Researcher: The target is a Pseudomonas type II toxin-antitoxin system toxin of the PemK/MazF family: MAKRFIPLPAPGDIVWCKFPETVGTPGPKRRPCLILGVFDDDHRVRVCYGTSRKTGPEEIFSGEFVMDPQDDGFEISGLGPRTKFDLNNTFDLPFTDRWFHPHRATTLPVPPPKMGTLHPSFMQAIRKALGRE

The starting binder is this nanobody: QVQLVESGGGSAQPGGSLRLSCAVSGSSRHVPWIGWFRQAPGKQRELVARIITSFNVANYADSVKGRFTISRDNGWNTVYLQSNSLKPEDSAVYYCNVKTGRTADSPRYDYWGQGTQVTVSS

A model of the two together, with the target as the first chain:
């Protein structure tokens, strides 16, 4: 049986996710994913895909935004490298160890998958990404 | 699984207002995107406004910024488009749209209403 992570995260949290490559199967690689929504009634979260690959300015497309180490507020994200998030590439997943990976930078007995959070200053980048068609 | 019914369309004078409504039924889950599109005769369907529901963030086409406002009720059972300062070029069929998210078990689905006509006299 998959174990639930408790507590649920908040929108804007950044978590290690086994982001699926196909519906029904946890991804083989943990990824930084941004929490877009939290659904208490069935212990689920909505996440979007994050990657440190193809983050150059000419490689950022509709629905994508970037967090860069030089941006103010990057340090609370828990990210290392320049990372892009694809707001259109989402999954709603049970917040369990089947779909998420513990982050070991905590003193908790069962570390949660949370690595950091999105600084509010990035909200304008999100709004702009939603306007890119 | 998701049903959408638009209402509130009709005729308006230039500078007038209409409030469009979209009744959303058949789903118990929060959808990630809810929005309004429109299509005028001879033109492609275009985005007017949408909400990314998780952050409650609205985005607007440039042609309607400052004039139109998208909103919703607490339960996401109804989504509104308050359309102010109407112009003849706003005349179109307006469609409510919902995009579901992929889940552990299901792919994304895209749902459309039947549309409601908005006509602004020239």
């Amino acid at each position: 049986m998959a174990k639930r992570f408790i507590p649920l995260p908040a929108p804007g949290d950044i978590v290690w996710c086994k982001f699926p490559e196909t519906v029904g199967t946890p991804g083989p690689k943990r990824r930084p994913c941004l929490i877009l929504g939290v659904f208490d009634d069935d212990h689920r979260v909505r996440v979007c895909y994050g990657t440190s690959r193809k983050t150059g300015p000419e490689e950022i497309f509709s629905g994508e935004f970037v967090m860069d180490p030089q941006d103010d507020g990057f340090e609370i994200s828990g990210l290392g490298p320049r990372t892009k998030f694809d707001l259109n590439n989402t999954f709603d997943l049970p917040f369990t160890d089947r779909w998420f990976h513990p982050h070991r930078a905590t003193t908790l007995p069962v570390p949660p998958p949370k690595m950091g959070t999105l600084h509010p200053s990035f909200m304008q980048a999100i709004r702009k990404a939603l306007g890119r068609e | 699984q998701v049903q959408l019914v638009e209402s509130g369309g009709g005729s308006a004078q230039p500078g007038g207002s209409l409030r469009l409504s979209c009744a959303v039924s058949g789903s118990s889950r929060h959808v990630p995107w809810i929005g309004w599109f429109r299509q005028a005769p001879g033109k492609q369907r275009e985005l007017v406004a949408r909400i990314i529901t998780s952050f409650n963030v609205a985005n607007y086409a440039d042609s309607v910024k400052g004039r139109f406002t998208i909103s919703r009720d607490n339960g996401w059972n109804t989504v509104y488009l308050q359309s102010n300062s109407l112009k003849p070029e706003d005349s179109a069929v307006y469609y409510c749209n919902v995009k579901t998210g992929r889940t552990a078990d299901s792919p994304r689905y895209d749902y459309w209403g039947q549309g409601t006509q908005v006509t602004v006299s020239s």

Where do they meet?

Modeller: All structures and binding effects here are computed predictions, not measurements. Numbering runs sequentially along each chain, with no antibody scheme. The binder's CDR1 lies against target F39, R46 and N88. Its CDR2 covers target L36 and the helix from M123 to L130, while CDR3 runs beside target N89 to D92.

Researcher: Take the starting nanobody as the incumbent. After the swap S106→R in its CDR3, does binding go down?

Modeller: No, it is predicted to stay about level. Serine only grazes target V23, and arginine does the same, so the added length and charge find no partner. The incumbent stays.

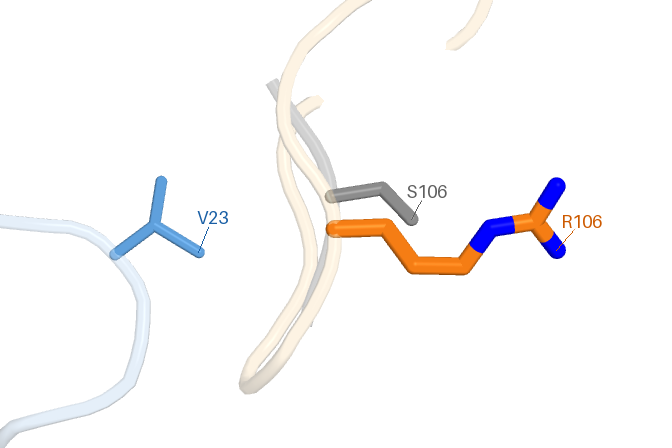
S106→R beside target V23, with the old side chain gray, the new one orange and target residues blue. Each close-up shows one of several predicted models, with close polar atoms joined by dashes; the text follows the consensus of the predictions, so the two can differ.

Researcher: R50→K and F55→I in CDR2, plus S106→V: good idea or bad idea?

Modeller: Bad idea; predicted binding drops sharply. Binder R50 hydrogen-bonds to the backbone of target L130 and forms a salt bridge with E133, whereas lysine merely brushes L130. Binder F55 rests against target P11, G12, L36 and M123, of which isoleucine keeps only L36. Valine still skims target V23. Either CDR2 loss could matter, but this variant cannot separate them, and it is dropped.

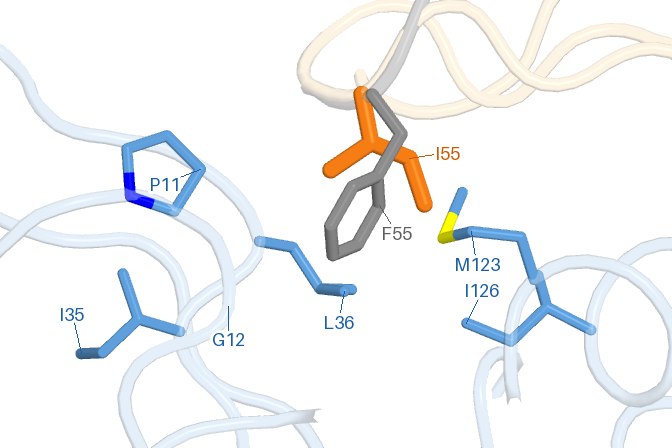
F55→I among target P11, G12, I35, L36, M123 and I126.

Researcher: Will the target be bound less tightly after F55→S alone?

Modeller: Yes, far less tightly in the prediction. The variant has no reliable binding arrangement, so there are no new contacts to describe. A small polar serine cannot cover the largely nonpolar patch at target P11, G12, L36 and M123, which suggests that the phenyl ring is an anchor. F55 stays.

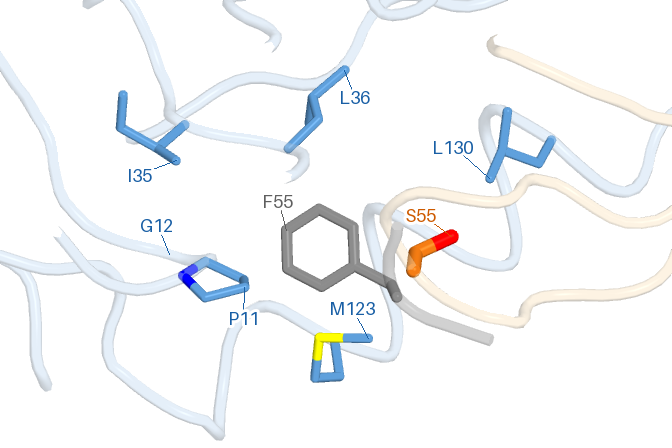
F55→S with target P11, G12, I35, L36, M123 and L130.

Researcher: After R102→V in CDR3, does binding fall?

Modeller: Yes, the computed fall is large. Valine keeps arginine's packing against target F91 and its backbone hydrogen bond with D92, but loses the bonds to N89 and the T90 backbone. Binder A104 also loses its backbone bond with target D92. Valine branches right beside the main chain, which may sit awkwardly against this strand. The incumbent is unchanged.

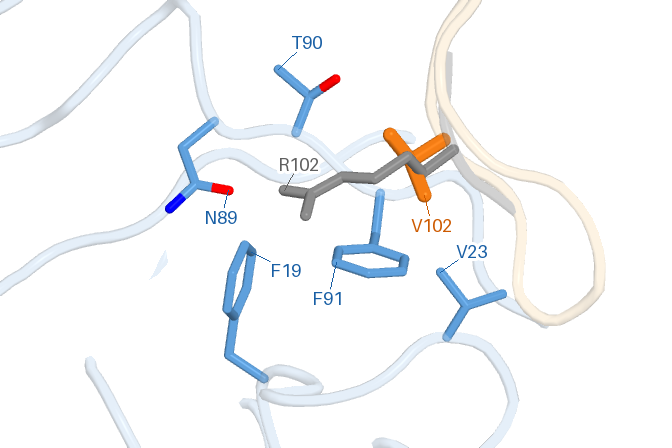
R102→V near target F19, V23, N89, T90 and F91.

Researcher: And R102→G, good idea or bad?

Modeller: Good idea; predicted affinity rises. Glycine gives up the contacts with target N89 and F91, yet pairs backbone to backbone with both T90 and D92. Binder I52 also gains packing against target L87, and binder P107 against V23. Removing the side chain probably lets the loop settle along the strand, whose exposed edge offers main-chain hydrogen bonds. This variant becomes the incumbent.

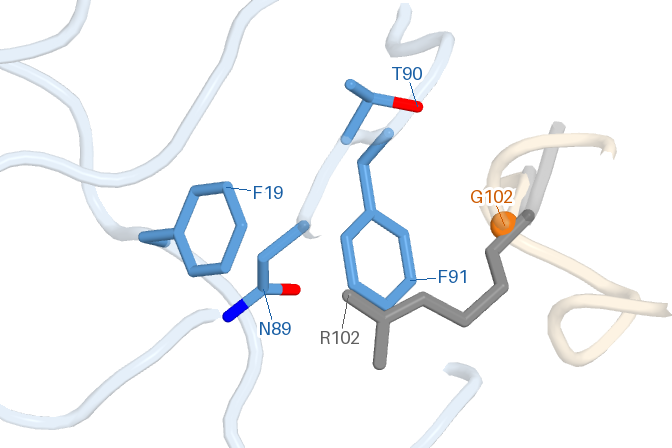
R102→G near target F19, N89, T90 and F91.

Researcher: Will G102→A loosen the hold on the target?

Modeller: No, the modelled hold is about equally tight. Alanine preserves both backbone pairings and adds a methyl against target F91, while some packing fades elsewhere, including binder W33 against target N88. There seems to be room for a methyl, with no net benefit. We keep glycine.

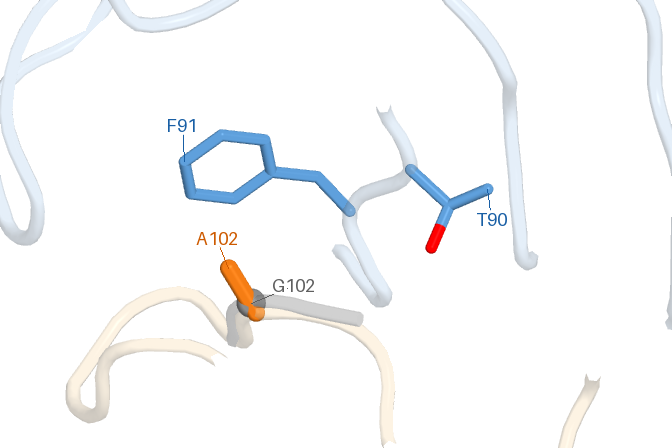
G102→A beside target T90 and F91.

Researcher: Does binding go down after V57→W in CDR2?

Modeller: Yes, it is predicted to go down. Valine leans on target R127, and tryptophan spreads across I126 and L130 as well. At the other side of the site, however, binder R29 loses its packing against target F39 and its salt bridge with D42. The bulky ring may shift how the nanobody sits, trading distant contacts for local ones. Valine stays.

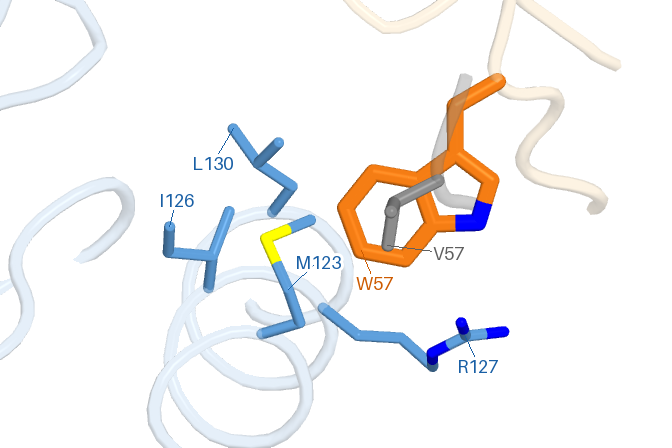
V57→W against target M123, I126, R127 and L130.

Researcher: Is T103→I in CDR3 a good idea or a bad one?

Modeller: A bad one; expected binding drops. Threonine lightly touches target V23, F91 and D92, and isoleucine only skims the last two, so the extra hydrocarbon finds little to bury against. Binder R29 gains a salt bridge with target D92, while binder L47 loses contact with G131. These changes don't clearly explain the decline. The incumbent holds.

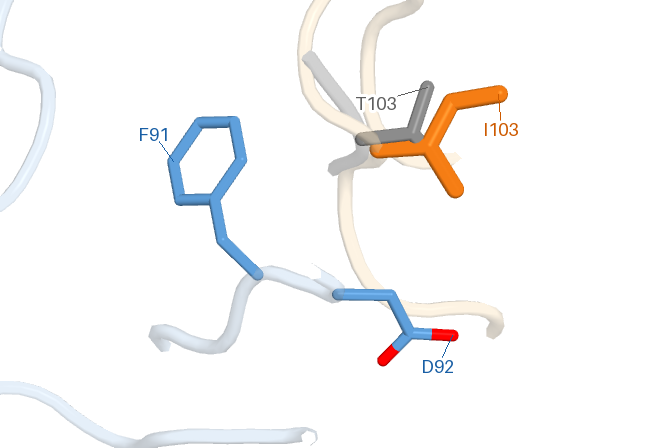
T103→I beside target F91 and D92.

Researcher: Will the target be held less tightly after R29→Y in CDR1 with S54→W and N59→L in CDR2?

Modeller: Yes, much less tightly, by prediction. Binder R29 lies against target F39 and pairs with acidic D42, whereas tyrosine makes no lasting contact. Tryptophan adds packing against target L87 but forfeits serine's hydrogen bond to the L36 backbone. Leucine still touches target L130 and G131 but cannot replace asparagine's bond to the R127 backbone. Each swap removes a polar interaction, so none can be singled out, and none is kept.

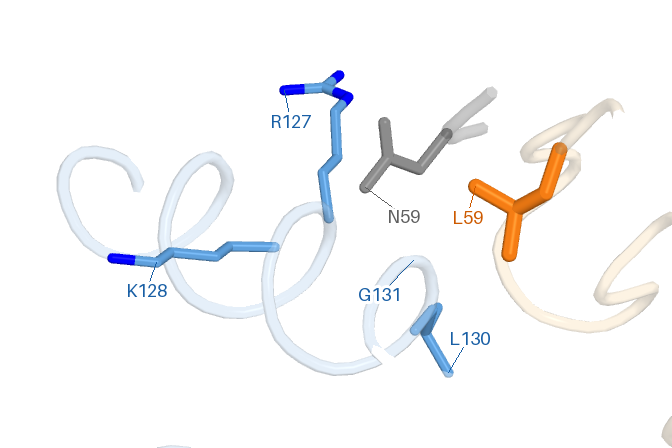
N59→L with target R127, K128, L130 and G131.

Researcher: After P32→N in CDR1, is binding weaker?

Modeller: No, it is predicted to be stronger instead. Proline packs against target R46, while asparagine hydrogen-bonds to the backbone of L87. The loop's other contacts shift too: binder R29 gains a salt bridge with target D41 and a backbone bond to R46, and binder H30 now bonds to D92. Both the new amide and release from proline's rigid ring plausibly help. This is the new incumbent.

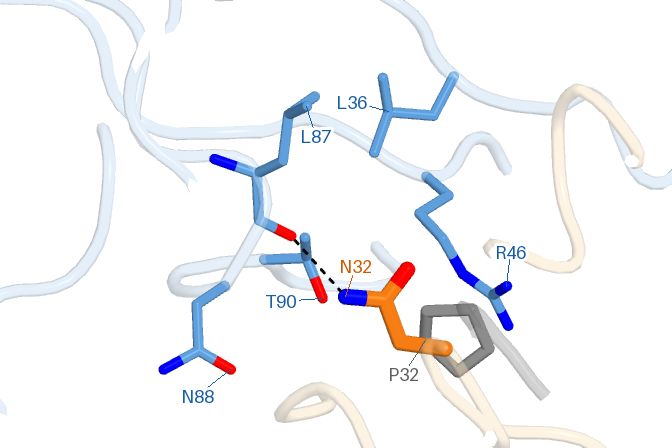
P32→N among target L36, R46, L87, N88 and T90.

Researcher: H30→R, S54→R and S106→R together: good idea or bad?

Modeller: Neither, really; computed binding holds steady. Position 30 trades its contacts with target D92 for a backbone bond to R46. Position 54 moves from target L36 to F39, bringing its positive charge close to that of R46, and position 106 stays peripheral. Binder F55 gains packing against target P11 and G12. Gains and costs may cancel, and the incumbent remains.

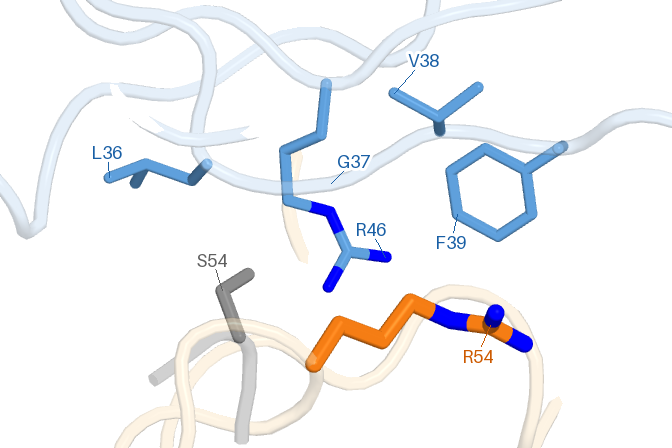
S54→R near target L36, G37, V38, F39 and R46.

Researcher: Will the target be bound less tightly after H30→S, with G101→A and A104→V in CDR3?

Modeller: No, more tightly in the model. Serine exchanges histidine's contacts with target D92 for a backbone bond to R46. Alanine packs against target R46 and T90, where glycine only grazed T90. Valine retains the backbone bond with target G24 and the contact with W99, and also reaches P94. Modest additions of nonpolar bulk probably fill gaps, though the credit belongs to the set. All three enter the incumbent.

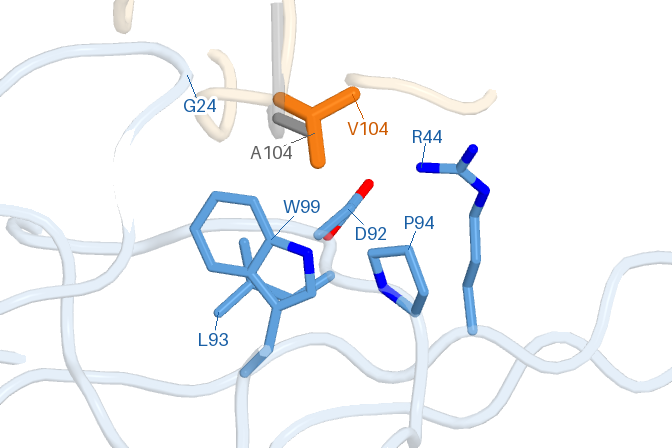
A104→V with target G24, R44, D92, L93, P94 and W99.

Researcher: Does binding decline after R50→E, N59→S and, in CDR3, D105→P?

Modeller: Yes, the prediction is a decline. Glutamate touches target L130 but cannot donate arginine's hydrogen bond to its backbone. Serine keeps only L130, losing asparagine's bond to target R127 and its packing against R127 and G131. Proline, like aspartate, just brushes target V23. Binder W33 also loses its hold on target G63 and L87. A looser grip on the helix end is a plausible cause, though no swap is isolated. The incumbent stands.

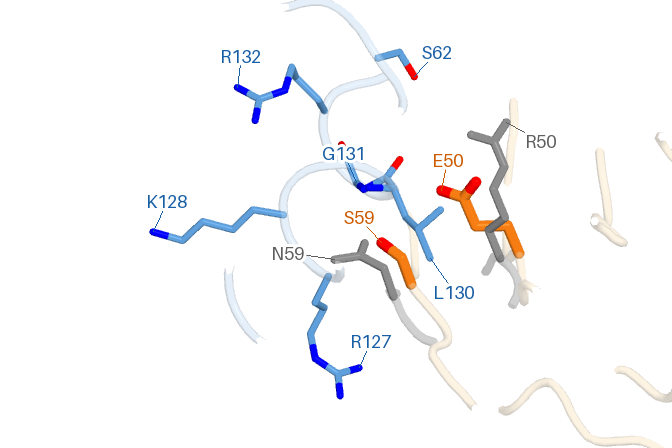
N59→S and R50→E near target S62, R127, K128, L130, G131 and R132.

Researcher: What about I52→K in CDR2, good idea or bad?

Modeller: Bad idea, with a steep drop in predicted binding. Isoleucine sits against target L87 and L130. Lysine keeps L130 and hydrogen-bonds to the L87 backbone, but binder N32 loses its own bond there, and binder S30 loses its bond to target R46. A long, charged side chain between leucines is probably costly to bury and may displace CDR1. I52 stays.

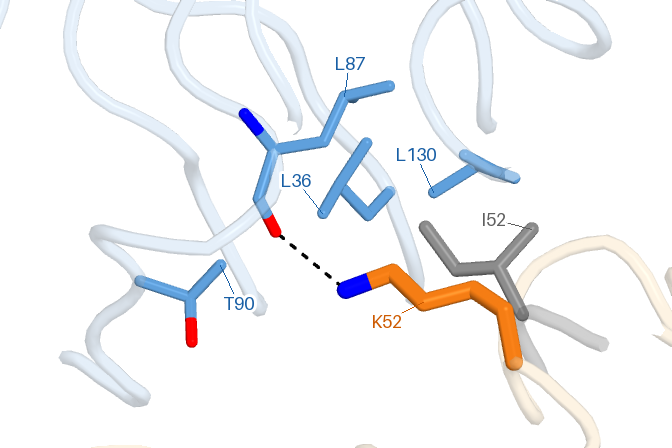
I52→K among target L36, L87, T90 and L130.

Researcher: Will G102→V leave the target less tightly bound?

Modeller: Yes, less tightly, as modelled. Valine preserves the backbone pairing with target T90 and D92 and adds packing against F91, but neighbouring binder A101 loses contact with T90. Since alanine is tolerated here and valine fares poorly against both arginine and glycine, branching close to the backbone is the likely trouble. Glycine remains.

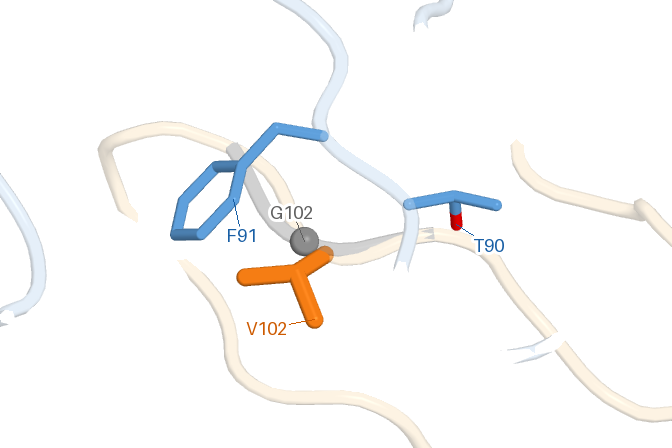
G102→V beside target T90 and F91.

Researcher: After T103→H, does binding go down?

Modeller: No, it is expected to stay about level. Histidine rests against target D92, which threonine only grazes, while binder R108 loses a hydrogen bond to target N89. The trade looks even, and a polar ring may suit this spot beside an aspartate better than isoleucine does. The incumbent keeps threonine.

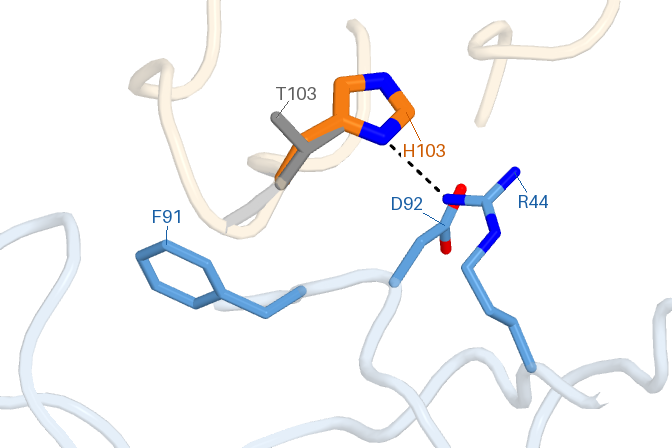
T103→H near target R44, F91 and D92.

Researcher: Good idea or bad, I52→S?

Modeller: Neither; predicted binding is roughly unchanged. Serine keeps contact with target L130 but not L87, and binder V57 loses its packing against target R127 and L130. The contacts don't show why this costs so little. Still, it suggests that lysine's problem is its charge or length, more than the missing isoleucine. The incumbent stays.

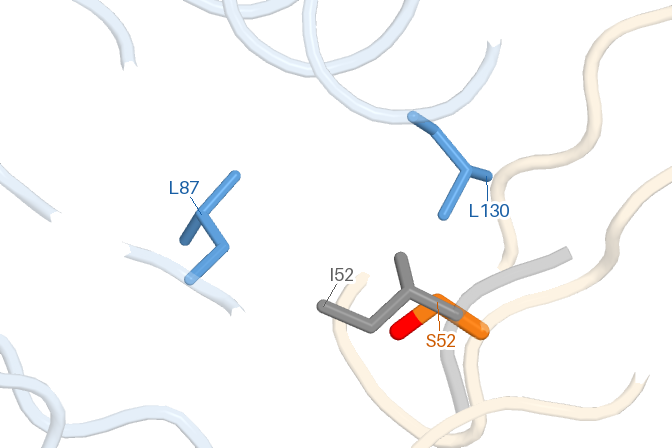
I52→S beside target L87 and L130.

Researcher: Will the target be bound less tightly after S30→Q, N59→R and, in CDR3, R108→A?

Modeller: Yes, less tightly in the prediction. Glutamine keeps the backbone bond to target R46. Arginine at 59 still packs against target R127, L130 and G131 but lacks the bond to the R127 backbone. Alanine loses binder R108's hydrogen bonds to target N89 and the N88 backbone, and makes no stable contact. Either loss could contribute, and the variant is set aside.

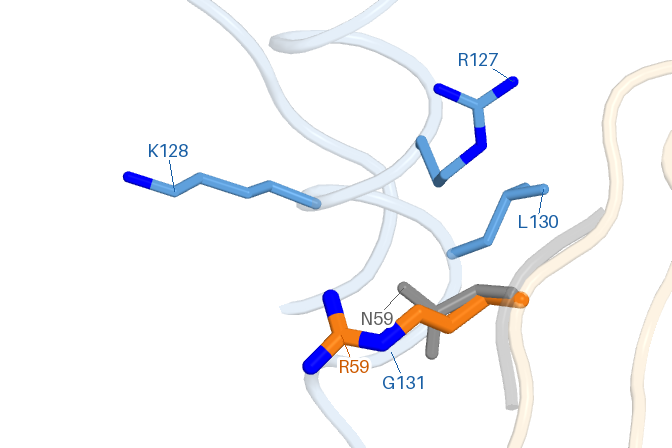
N59→R with target R127, K128, L130 and G131.

Researcher: Which design comes out best overall?

Modeller: The incumbent carrying H30→S, P32→N, G101→A, R102→G and A104→V. It is predicted to bind far better than the start, with a confidently modelled interface. Its sequence is: QVQLVESGGGSAQPGGSLRLSCAVSGSSRSVNWIGWFRQAPGKQRELVARIITSFNVANYADSVKGRFTISRDNGWNTVYLQSNSLKPEDSAVYYCNVKTAGTVDSPRYDYWGQGTQVTVSS

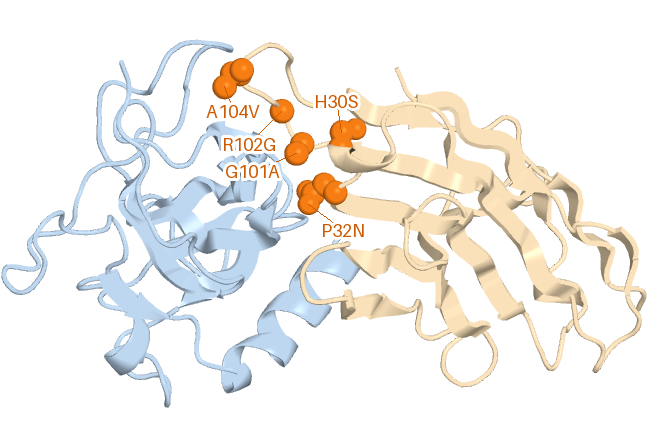
The whole final complex, with the target pale blue, the binder pale orange and side chains that differ from the start as orange spheres.

Researcher: So what does this target want from a binder?

Modeller: The predictions favor a large nonpolar side chain like binder F55 over target P11, G12, L36, M123 and I126. They favor glycine or alanine at binder 102, pairing through its backbone with target T90 and D92, and asparagine at binder 32, reaching the target L87 backbone.

With less certainty, because these positions change only in groups, they favor compact nonpolar residues at binder 101 and 104, serine at 30, and arginine at 29 facing target D41 and D42. The same caution applies to the hydrogen-bond donors: binder R50 and N59 at the target's helix, and R108 at target N88 and N89.

They disfavor serine at binder 55, valine at 102, lysine at 52, tryptophan at 57 and isoleucine at 103. Extra contacts alone do not bring better predicted binding, and added bulk seems best avoided where it disturbs contacts already in place.